# A nanobody against an alphaproteobacterial thioredoxin

The starting design is a 119-residue nanobody (VHH) that sits against a thioredoxin from Alphaproteobacteria, using its CDR3 loop and one face of its framework. Every structure and binding outcome here comes from computation, and none from measurement.

Target sequence: MSVTVTDATFQRDVLASQKPVLVDFFTEWCAPCKPLAVSLDELSGEIGDKITIVKVNAEASPNATNKYGVRGFPTMLIFKGGEVAASRSGAMPKNKIREWIEQSI

Starting design: QVKLQESGGGLVQPGESLTLSCAVSVRISSFRAMGWYRQAPGKQREMVASITKSGSTTYLDSVKGRFTVSRDNTKNTVKLQMNSLKPEDTAIYYCNAARSGPNTVLSYWGQGTQVTVSS

Predicted structure:
Amino acid sequence: MSVTVTDATFQRDVLASQKPVLVDFFTEWCAPCKPLAVSLDELSGEIGDKITIVKVNAEASPNATNKYGVRGFPTMLIFKGGEVAASRSGAMPKNKIREWIEQSI
Amino acid sequence: QVKLQESGGGLVQPGESLTLSCAVSVRISSFRAMGWYRQAPGKQREMVASITKSGSTTYLDSVKGRFTVSRDNTKNTVKLQMNSLKPEDTAIYYCNAARSGPNTVLSYWGQGTQVTVSS
């Protein structure tokens, strides 16, 4: 199950992480965010040794959301060594997410 | 370009009322949801009130019965009537609007308006 990261924990859990981190930016009113979150929860159990998967509620955590220019939801960012390595906007099938992750890490 | 502009904030005494207004630069009839969020110093931003395209409303428990959200598609505005204000309602209030895209939802935010209820 993916952990929710906030503005207060973003530095520790995302930027300072030794592993790559996929951040799923979502909102509560975003219908396409829901199936993406399910796919990411499943992937977290399957490839969590290679990448940490977390989520950020953009309504609750505006600072992280604004810093990376996220206005559309869902948006996934992959961080490596504290820097954005890849970005994808919009919901997509689980197999496409896995392919994208593998290509980005 | 979608722009949201809040107005109506200010300093009031406990028990007084304020009406916040959000002017939107485009027709709001196509937005799936609009509403109001607030952020007090040291706290996370929280939803206060939302209203859907069909007119269904949702409120934060602590403001139910005191706050009323409404939208006027003719005037392209969303309002928040805030009655019986308490010191704990002190925050920056933000207007928010959501529009659906193909595989996304786009979110738009105003700059915020300060509401201060003296203690």

Numbering is sequential along each chain, not by an antibody scheme. In CDR3, binder Asn103, Val105 and Ser107 form backbone-to-backbone hydrogen bonds with target Ala91, Phe73 and Arg71, respectively. Binder Ala98, Val105 and Ser107 gather around target Trp29. Val105 also rests on target Cys30 and Pro32, and Ser107 on target Phe73.

In the framework, Tyr37 hydrogen-bonds to target Trp29 and Glu59, and Arg45 to the backbone of that glutamate. Binder Tyr37 and Trp109 lie against target Glu59, Gln44 against target Ala60, and Arg45 against target Pro62.

All mutations are in the binder, and each variant is made from, and compared with, the best design so far.

## Arg32 to Ser and Ala98 to Leu

In the variant with Arg32 to Ser and Ala98 to Leu, the predicted interaction with the target is strengthened. Arg32 in CDR1 only grazes target Trp29, and serine has no stable contact. Position 98 in CDR3 stays against Trp29, where leucine plausibly covers more of the indole ring, although binder Val105 loses its contact with that ring. Neither mutation can be credited alone, and both are carried forward.

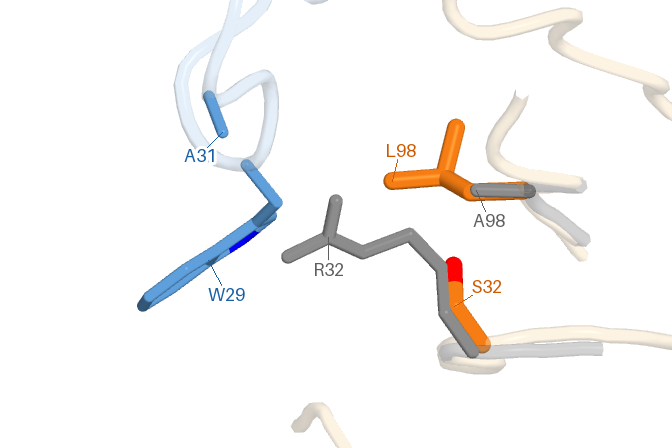
Ala98 to Leu and Arg32 to Ser near target Trp29 and Ala31, with old side chains gray, new ones orange and target residues blue. Each close-up shows one of several predicted models, with close polar atoms joined by dashes; the text counts only contacts that most of the models share.

## Tyr108 to Arg

The Tyr108 to Arg mutant looks like a step backward in predicted binding. Neither side chain at this CDR3 position keeps contact with the target, so the contacts do not explain the loss. Tyrosine, which may help support the loop, stays.

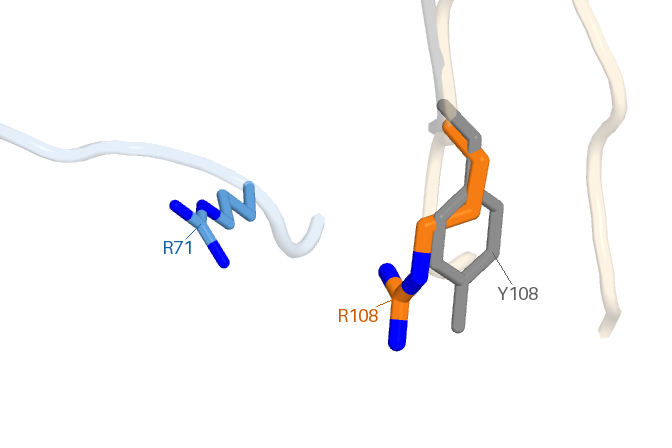
Tyr108 to Arg, shown with target Arg71.

## Leu106 to Ile

Here Leu106 to Ile keeps predicted binding about steady. Both isomers only brush target Arg71 and Gly72, so moving the side chain's branch point probably matters little. Leucine is retained.

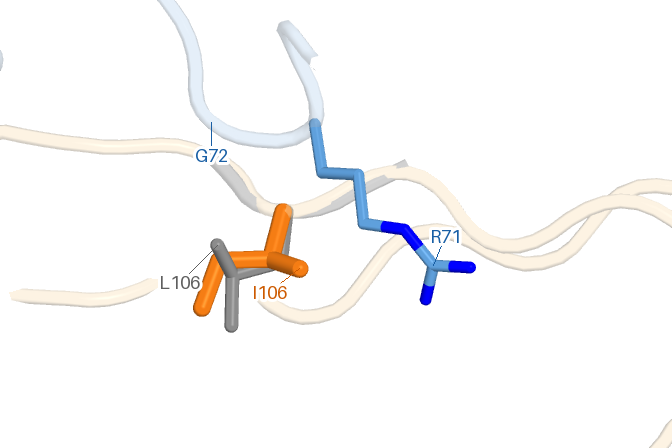
Leu106 to Ile beside target Arg71 and Gly72.

## Leu98 to Ile and Tyr108 to Arg

If Leu98 to Ile and Tyr108 to Arg are made, the binder is expected to bind the target worse. Isoleucine still lies against target Trp29, while Arg108 now lightly touches target Arg71, another positive residue. Tyr108 to Arg is already unfavorable alone and could account for the loss. Neither mutation is kept.

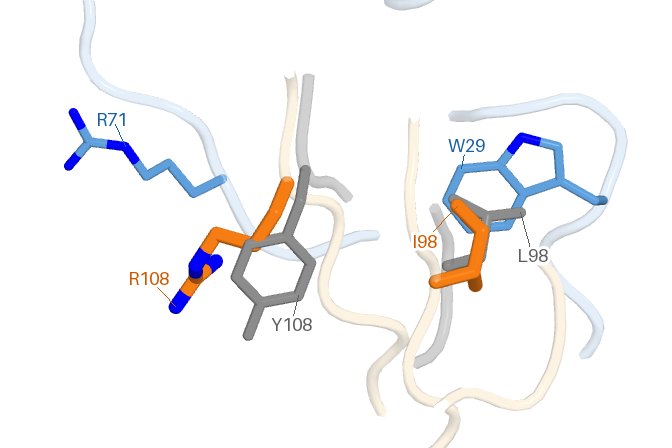
Leu98 to Ile and Tyr108 to Arg with target Trp29 and Arg71.

## Asn103 to Tyr and Thr104 to Ile

Against the best design so far, Asn103 to Tyr with Thr104 to Ile likely wins on predicted binding. Position 103 keeps its backbone hydrogen bond with target Ala91. Thr104 only skims target Pro32, Phe73, Ser89 and Gly90, whereas isoleucine settles onto target Gly72, Phe73 and Gly90. A larger nonpolar side chain should suit this patch of aromatic ring and exposed glycine backbone, though the variant does not separate the two mutations. Both are carried forward.

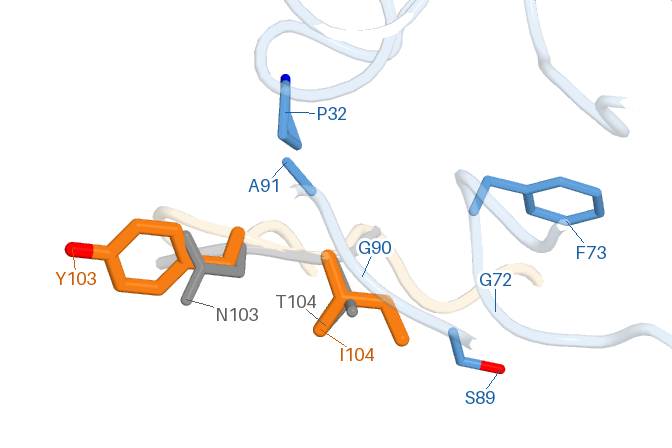
Thr104 to Ile and Asn103 to Tyr with target Pro32, Gly72, Phe73, Ser89, Gly90 and Ala91.

## Ala33 to Arg

In the Ala33 to Arg variant, the modelled interaction is greatly strengthened. Alanine at this CDR1 position has no lasting contact with the target, but arginine reaches target Trp29 and lies against it. Its long chain and flat, charged tip suit an indole ring, so a cation–π interaction is a plausible reason. Arg33 is carried forward.

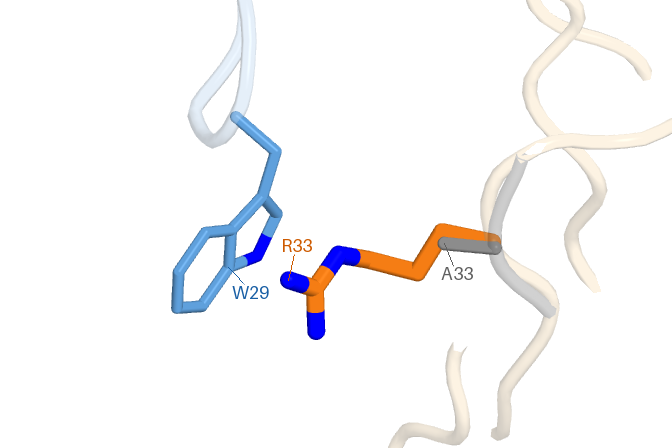
Ala33 to Arg beside target Trp29.

## Ser107 to Glu

The Ser107 to Glu mutant looks like a large step backward in predicted binding. The backbone hydrogen bond with target Arg71 and the contact with target Phe73 survive, but the new glutamate presses against target Glu59. Binder Gln44 also loses contact with target Ala60. Repulsion between the two acids probably contributes, as may the added bulk. Serine stays.

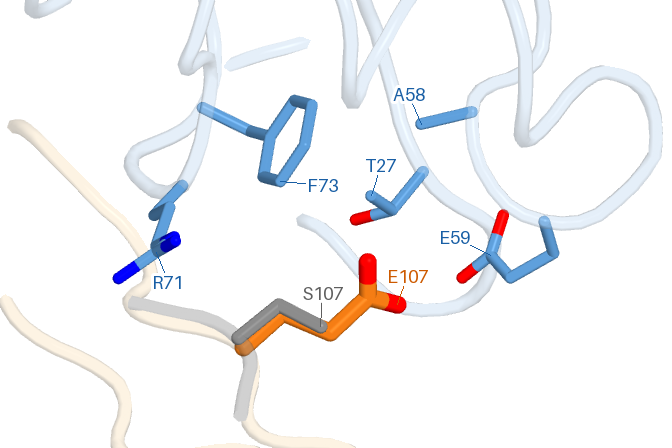
Ser107 to Glu among target Thr27, Ala58, Glu59, Arg71 and Phe73.

## Thr58 to Ala and Ser107 to Asn

Here Thr58 to Ala with Ser107 to Asn sharply lowers computed binding. Binder position 58, in CDR2, goes from a glancing touch to closer contact with target Trp29. Asn107 keeps serine's contacts with target Arg71 and Phe73, so the contacts offer no clear cause. Position 107 may have little room even for a neutral replacement, but an effect of Ala58 in the binder cannot be excluded. Both mutations are dropped.

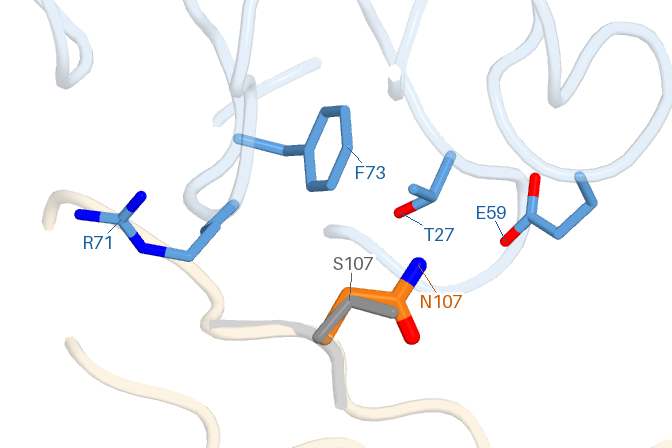
Ser107 to Asn with target Thr27, Glu59, Arg71 and Phe73.

## Arg33 to Ile and Val105 to Phe

If Arg33 to Ile and Val105 to Phe are made, the binder is predicted to bind far worse. Ile33 gives up the contact with target Trp29 and only grazes target Glu59. Phe105 retains valine's contacts with target Cys30, Pro32 and Phe73, but the whole binder shifts. Its Tyr37 moves from target Glu59 to Pro62, its Arg45 trades the hydrogen bond to target Glu59 for one to Asn63, and its Gln44 leaves target Ala60. Losing the arginine, fitting in a bulky ring, or both could be responsible. Neither mutation is kept.

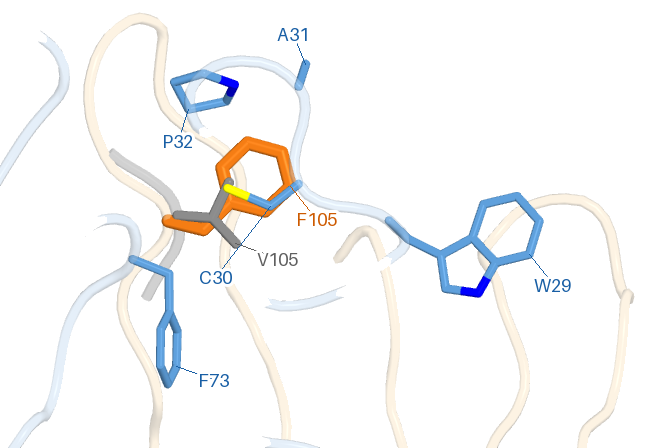
Val105 to Phe with target Trp29, Cys30, Ala31, Pro32 and Phe73.

## Thr58 to Ser and Leu106 to Gln

Against the best design so far, Thr58 to Ser with Leu106 to Gln likely ties on predicted binding. Before and after, binder position 58 just reaches target Trp29, and position 106 just reaches target Arg71 and Gly72. Both seem peripheral enough to accept these changes, which are not carried forward.

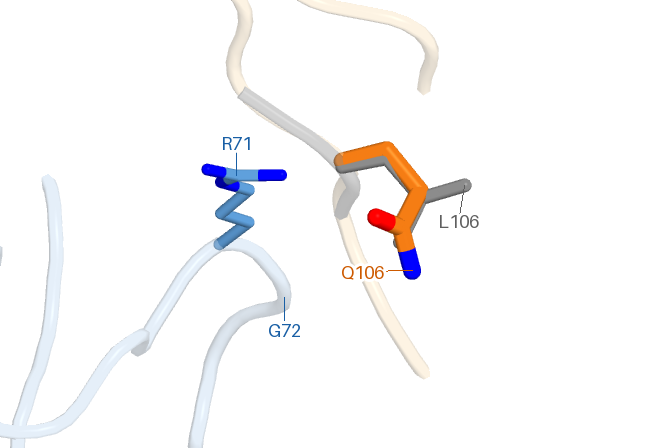
Leu106 to Gln beside target Arg71 and Gly72.

## Val105 to Leu and Ser107 to Ile

In the variant with Val105 to Leu and Ser107 to Ile, the predicted interaction is greatly weakened. Both backbone hydrogen bonds persist. Leu105 holds target Cys30 but loses Pro32, while Ile107 touches target Thr27 as well as Phe73. The larger side chains may fit poorly where the two backbones run close together. Both mutations are dropped.

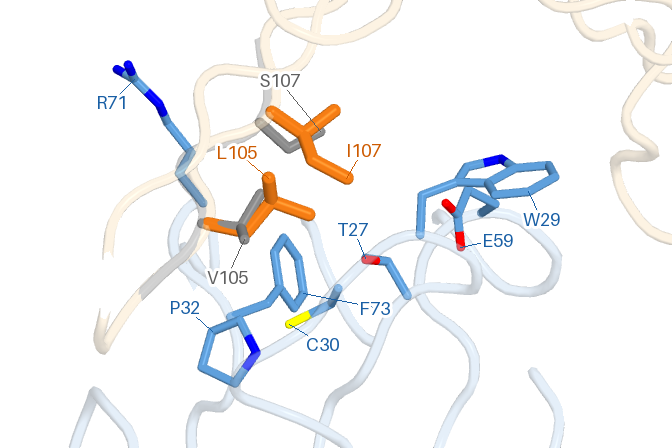
Val105 to Leu and Ser107 to Ile with target residues including Thr27, Cys30, Pro32 and Phe73.

## Arg33 to Val and Leu106 to Asn

The mutant with Arg33 to Val and Leu106 to Asn looks like a major setback in modelled binding. Valine still meets target Trp29 and Asn106 still brushes target Arg71 and Gly72, but binder Gln44 leaves target Ala60. Since position 106 tolerates other replacements, losing arginine is the likelier cause, which suggests that merely touching the tryptophan is not enough. Neither mutation is kept.

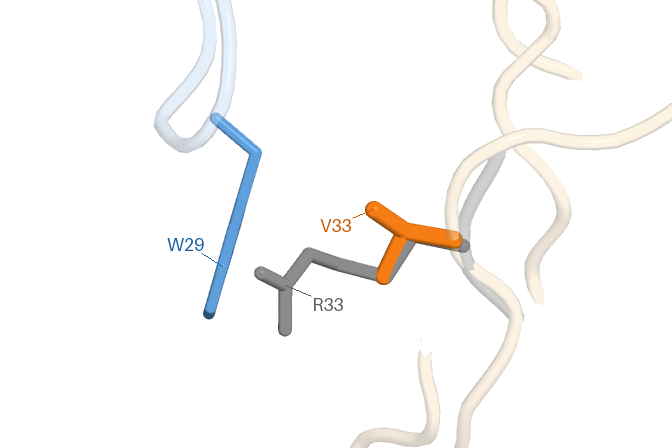
Arg33 to Val beside target Trp29.

## Ile104 to Ser and Ser107 to Glu

Here Ile104 to Ser with Ser107 to Glu lowers predicted binding steeply. Isoleucine sits snugly on target Gly72, Phe73, Ser89 and Gly90, whereas serine makes only faint contact with that region. Glu107 again brings its negative charge close to target Glu59. Because that mutation is very costly alone, the share due to Ser104 is unknown. Both are dropped.

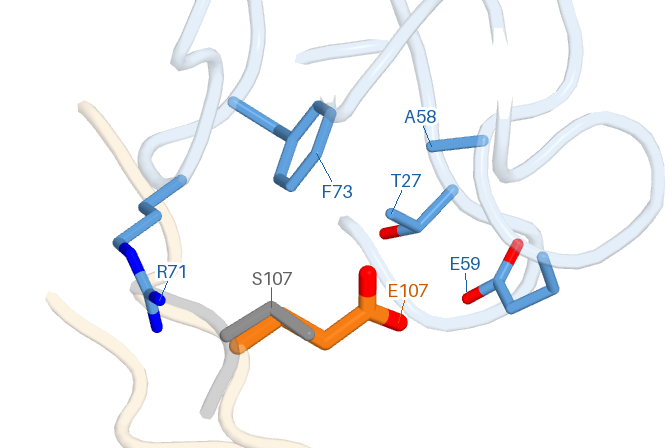
Ser107 to Glu with target Thr27, Ala58, Glu59, Arg71 and Phe73.

## Val105 to Pro and Ser107 to Ile

If Val105 to Pro and Ser107 to Ile are made, the binder is expected to bind much worse. Pro105 rests on target Cys30 and Phe73 but no longer on Pro32, while Ile107 keeps serine's contacts. Elsewhere, binder Tyr103 and Arg45 lose their hydrogen bonds to target Ala91 and Glu59, and binder Gln44 parts from target Ala60. Proline restricts the backbone and has no amide hydrogen, so it may distort the loop, and isoleucine may add crowding. Neither is kept.

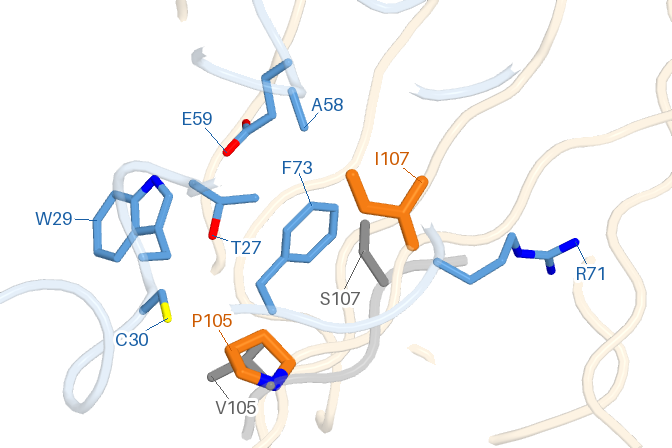
Val105 to Pro and Ser107 to Ile with target residues including Cys30, Glu59, Arg71 and Phe73.

## Arg33 to His and Leu98 to Val

Against the best design so far, Arg33 to His with Leu98 to Val likely loses on predicted binding. Histidine stays against target Trp29, but the shorter Val98 hardly reaches it. Binder Ser50 gains contact with that tryptophan, and binder Gln44 loses target Ala60. Poorer coverage of the indole is a reasonable explanation, though either mutation could be responsible. Arg33 and Leu98 stay.

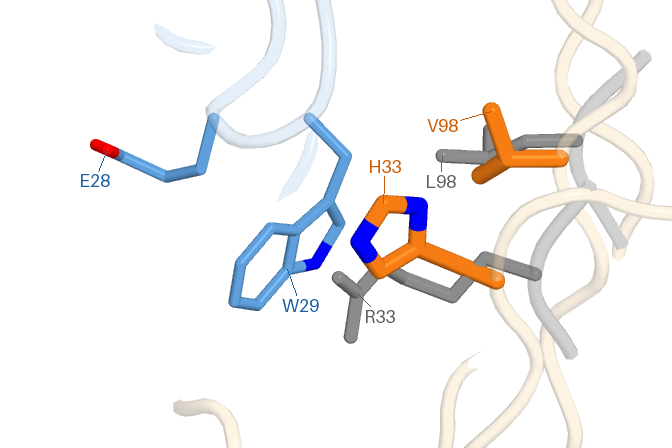
Arg33 to His and Leu98 to Val near target Glu28 and Trp29.

## Pro102 to Met

In the Pro102 to Met variant, the predicted interaction is essentially preserved. Either residue at this CDR3 position only skims target Pro32, suggesting that neither proline's rigidity nor methionine's reach matters much. Proline is retained.

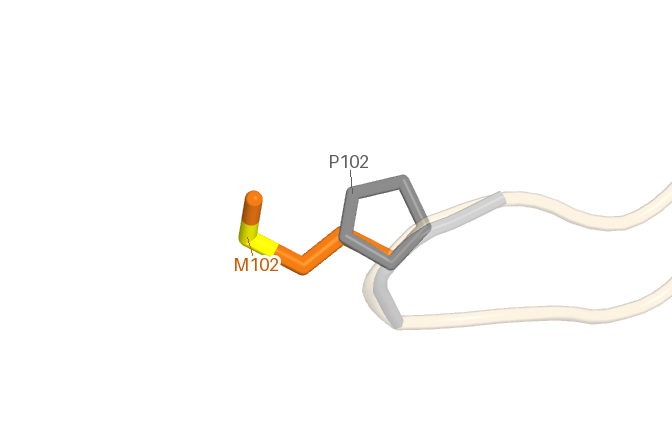
A close-up of Pro102 to Met, with no target residue near enough to be drawn.

## Pro102 to Tyr and Tyr103 to Ala

The mutant with Pro102 to Tyr and Tyr103 to Ala looks like a wash in computed binding. Tyr102 only grazes target Pro32, and Ala103 keeps the backbone hydrogen bond with target Ala91. The ring at 103 thus appears dispensable, hinting that Ile104 matters more in their earlier joint gain. Neither mutation is carried forward.

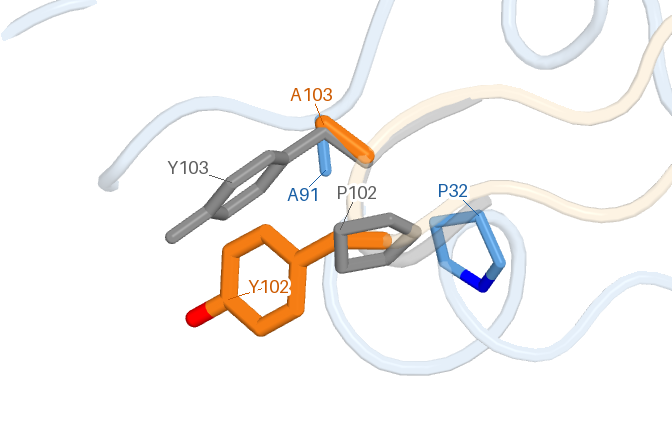
Tyr103 to Ala and Pro102 to Tyr with target Pro32 and Ala91.

## Leu106 to Ile, revisited

Here Leu106 to Ile, now alongside Arg33, Tyr103 and Ile104, again keeps predicted binding about steady. Contact with target Arg71 and Gly72 remains marginal, and leucine stays.

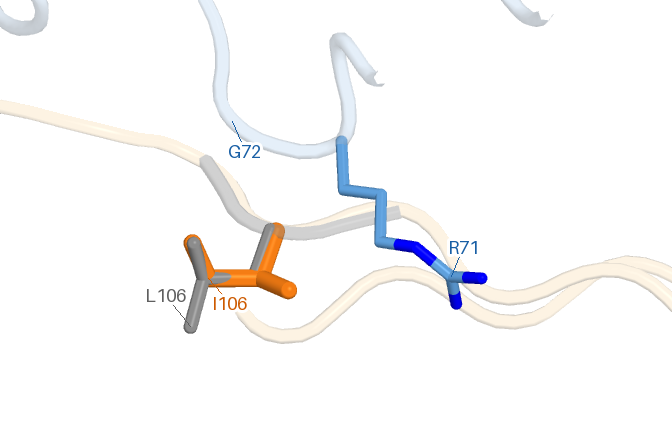
Leu106 to Ile with target Arg71 and Gly72.

## The resulting design

The best design overall is the Ala33 to Arg variant, which also carries Arg32 to Ser, Ala98 to Leu, Asn103 to Tyr and Thr104 to Ile. It is predicted to bind far better than the starting design, and its interface is modelled with confidence.

Final sequence: QVKLQESGGGLVQPGESLTLSCAVSVRISSFSRMGWYRQAPGKQREMVASITKSGSTTYLDSVKGRFTVSRDNTKNTVKLQMNSLKPEDTAIYYCNALRSGPYIVLSYWGQGTQVTVSS

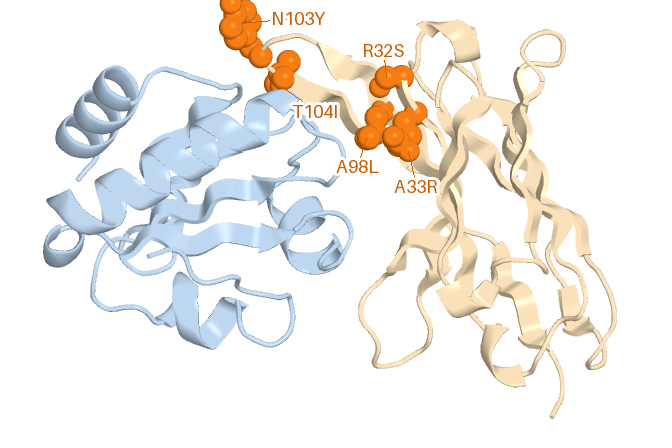
The whole final complex, with the target pale blue, the binder pale orange and side chains that differ from the start as orange spheres.

## What this target wants from a binder

The predictions favor a binder that covers target Trp29. The clearest preference is for arginine at binder position 33, as variants with alanine, isoleucine, valine or histidine there all fare worse, although the last three include a second mutation. Leucine at 98 supplies nonpolar contact with the same ring.

They also favor a CDR3 whose backbone at 103, 105 and 107 pairs with target Ala91, Phe73 and Arg71. Along this stretch, the preferred side chains are a hydrophobic isoleucine at 104, a compact valine at 105 against target Cys30 and Pro32, and a small serine at 107. Framework Tyr37, Gln44, Arg45 and Trp109 complete the interface around target Glu59, Ala60 and Pro62. Binder positions 102, 103 and 106 appear tolerant of different side chains.

The predictions argue against an acid at 107, next to target Glu59, and against arginine at 108. On the less direct evidence of paired mutations, they also disfavor other larger residues at 107, and extra bulk or proline at 105.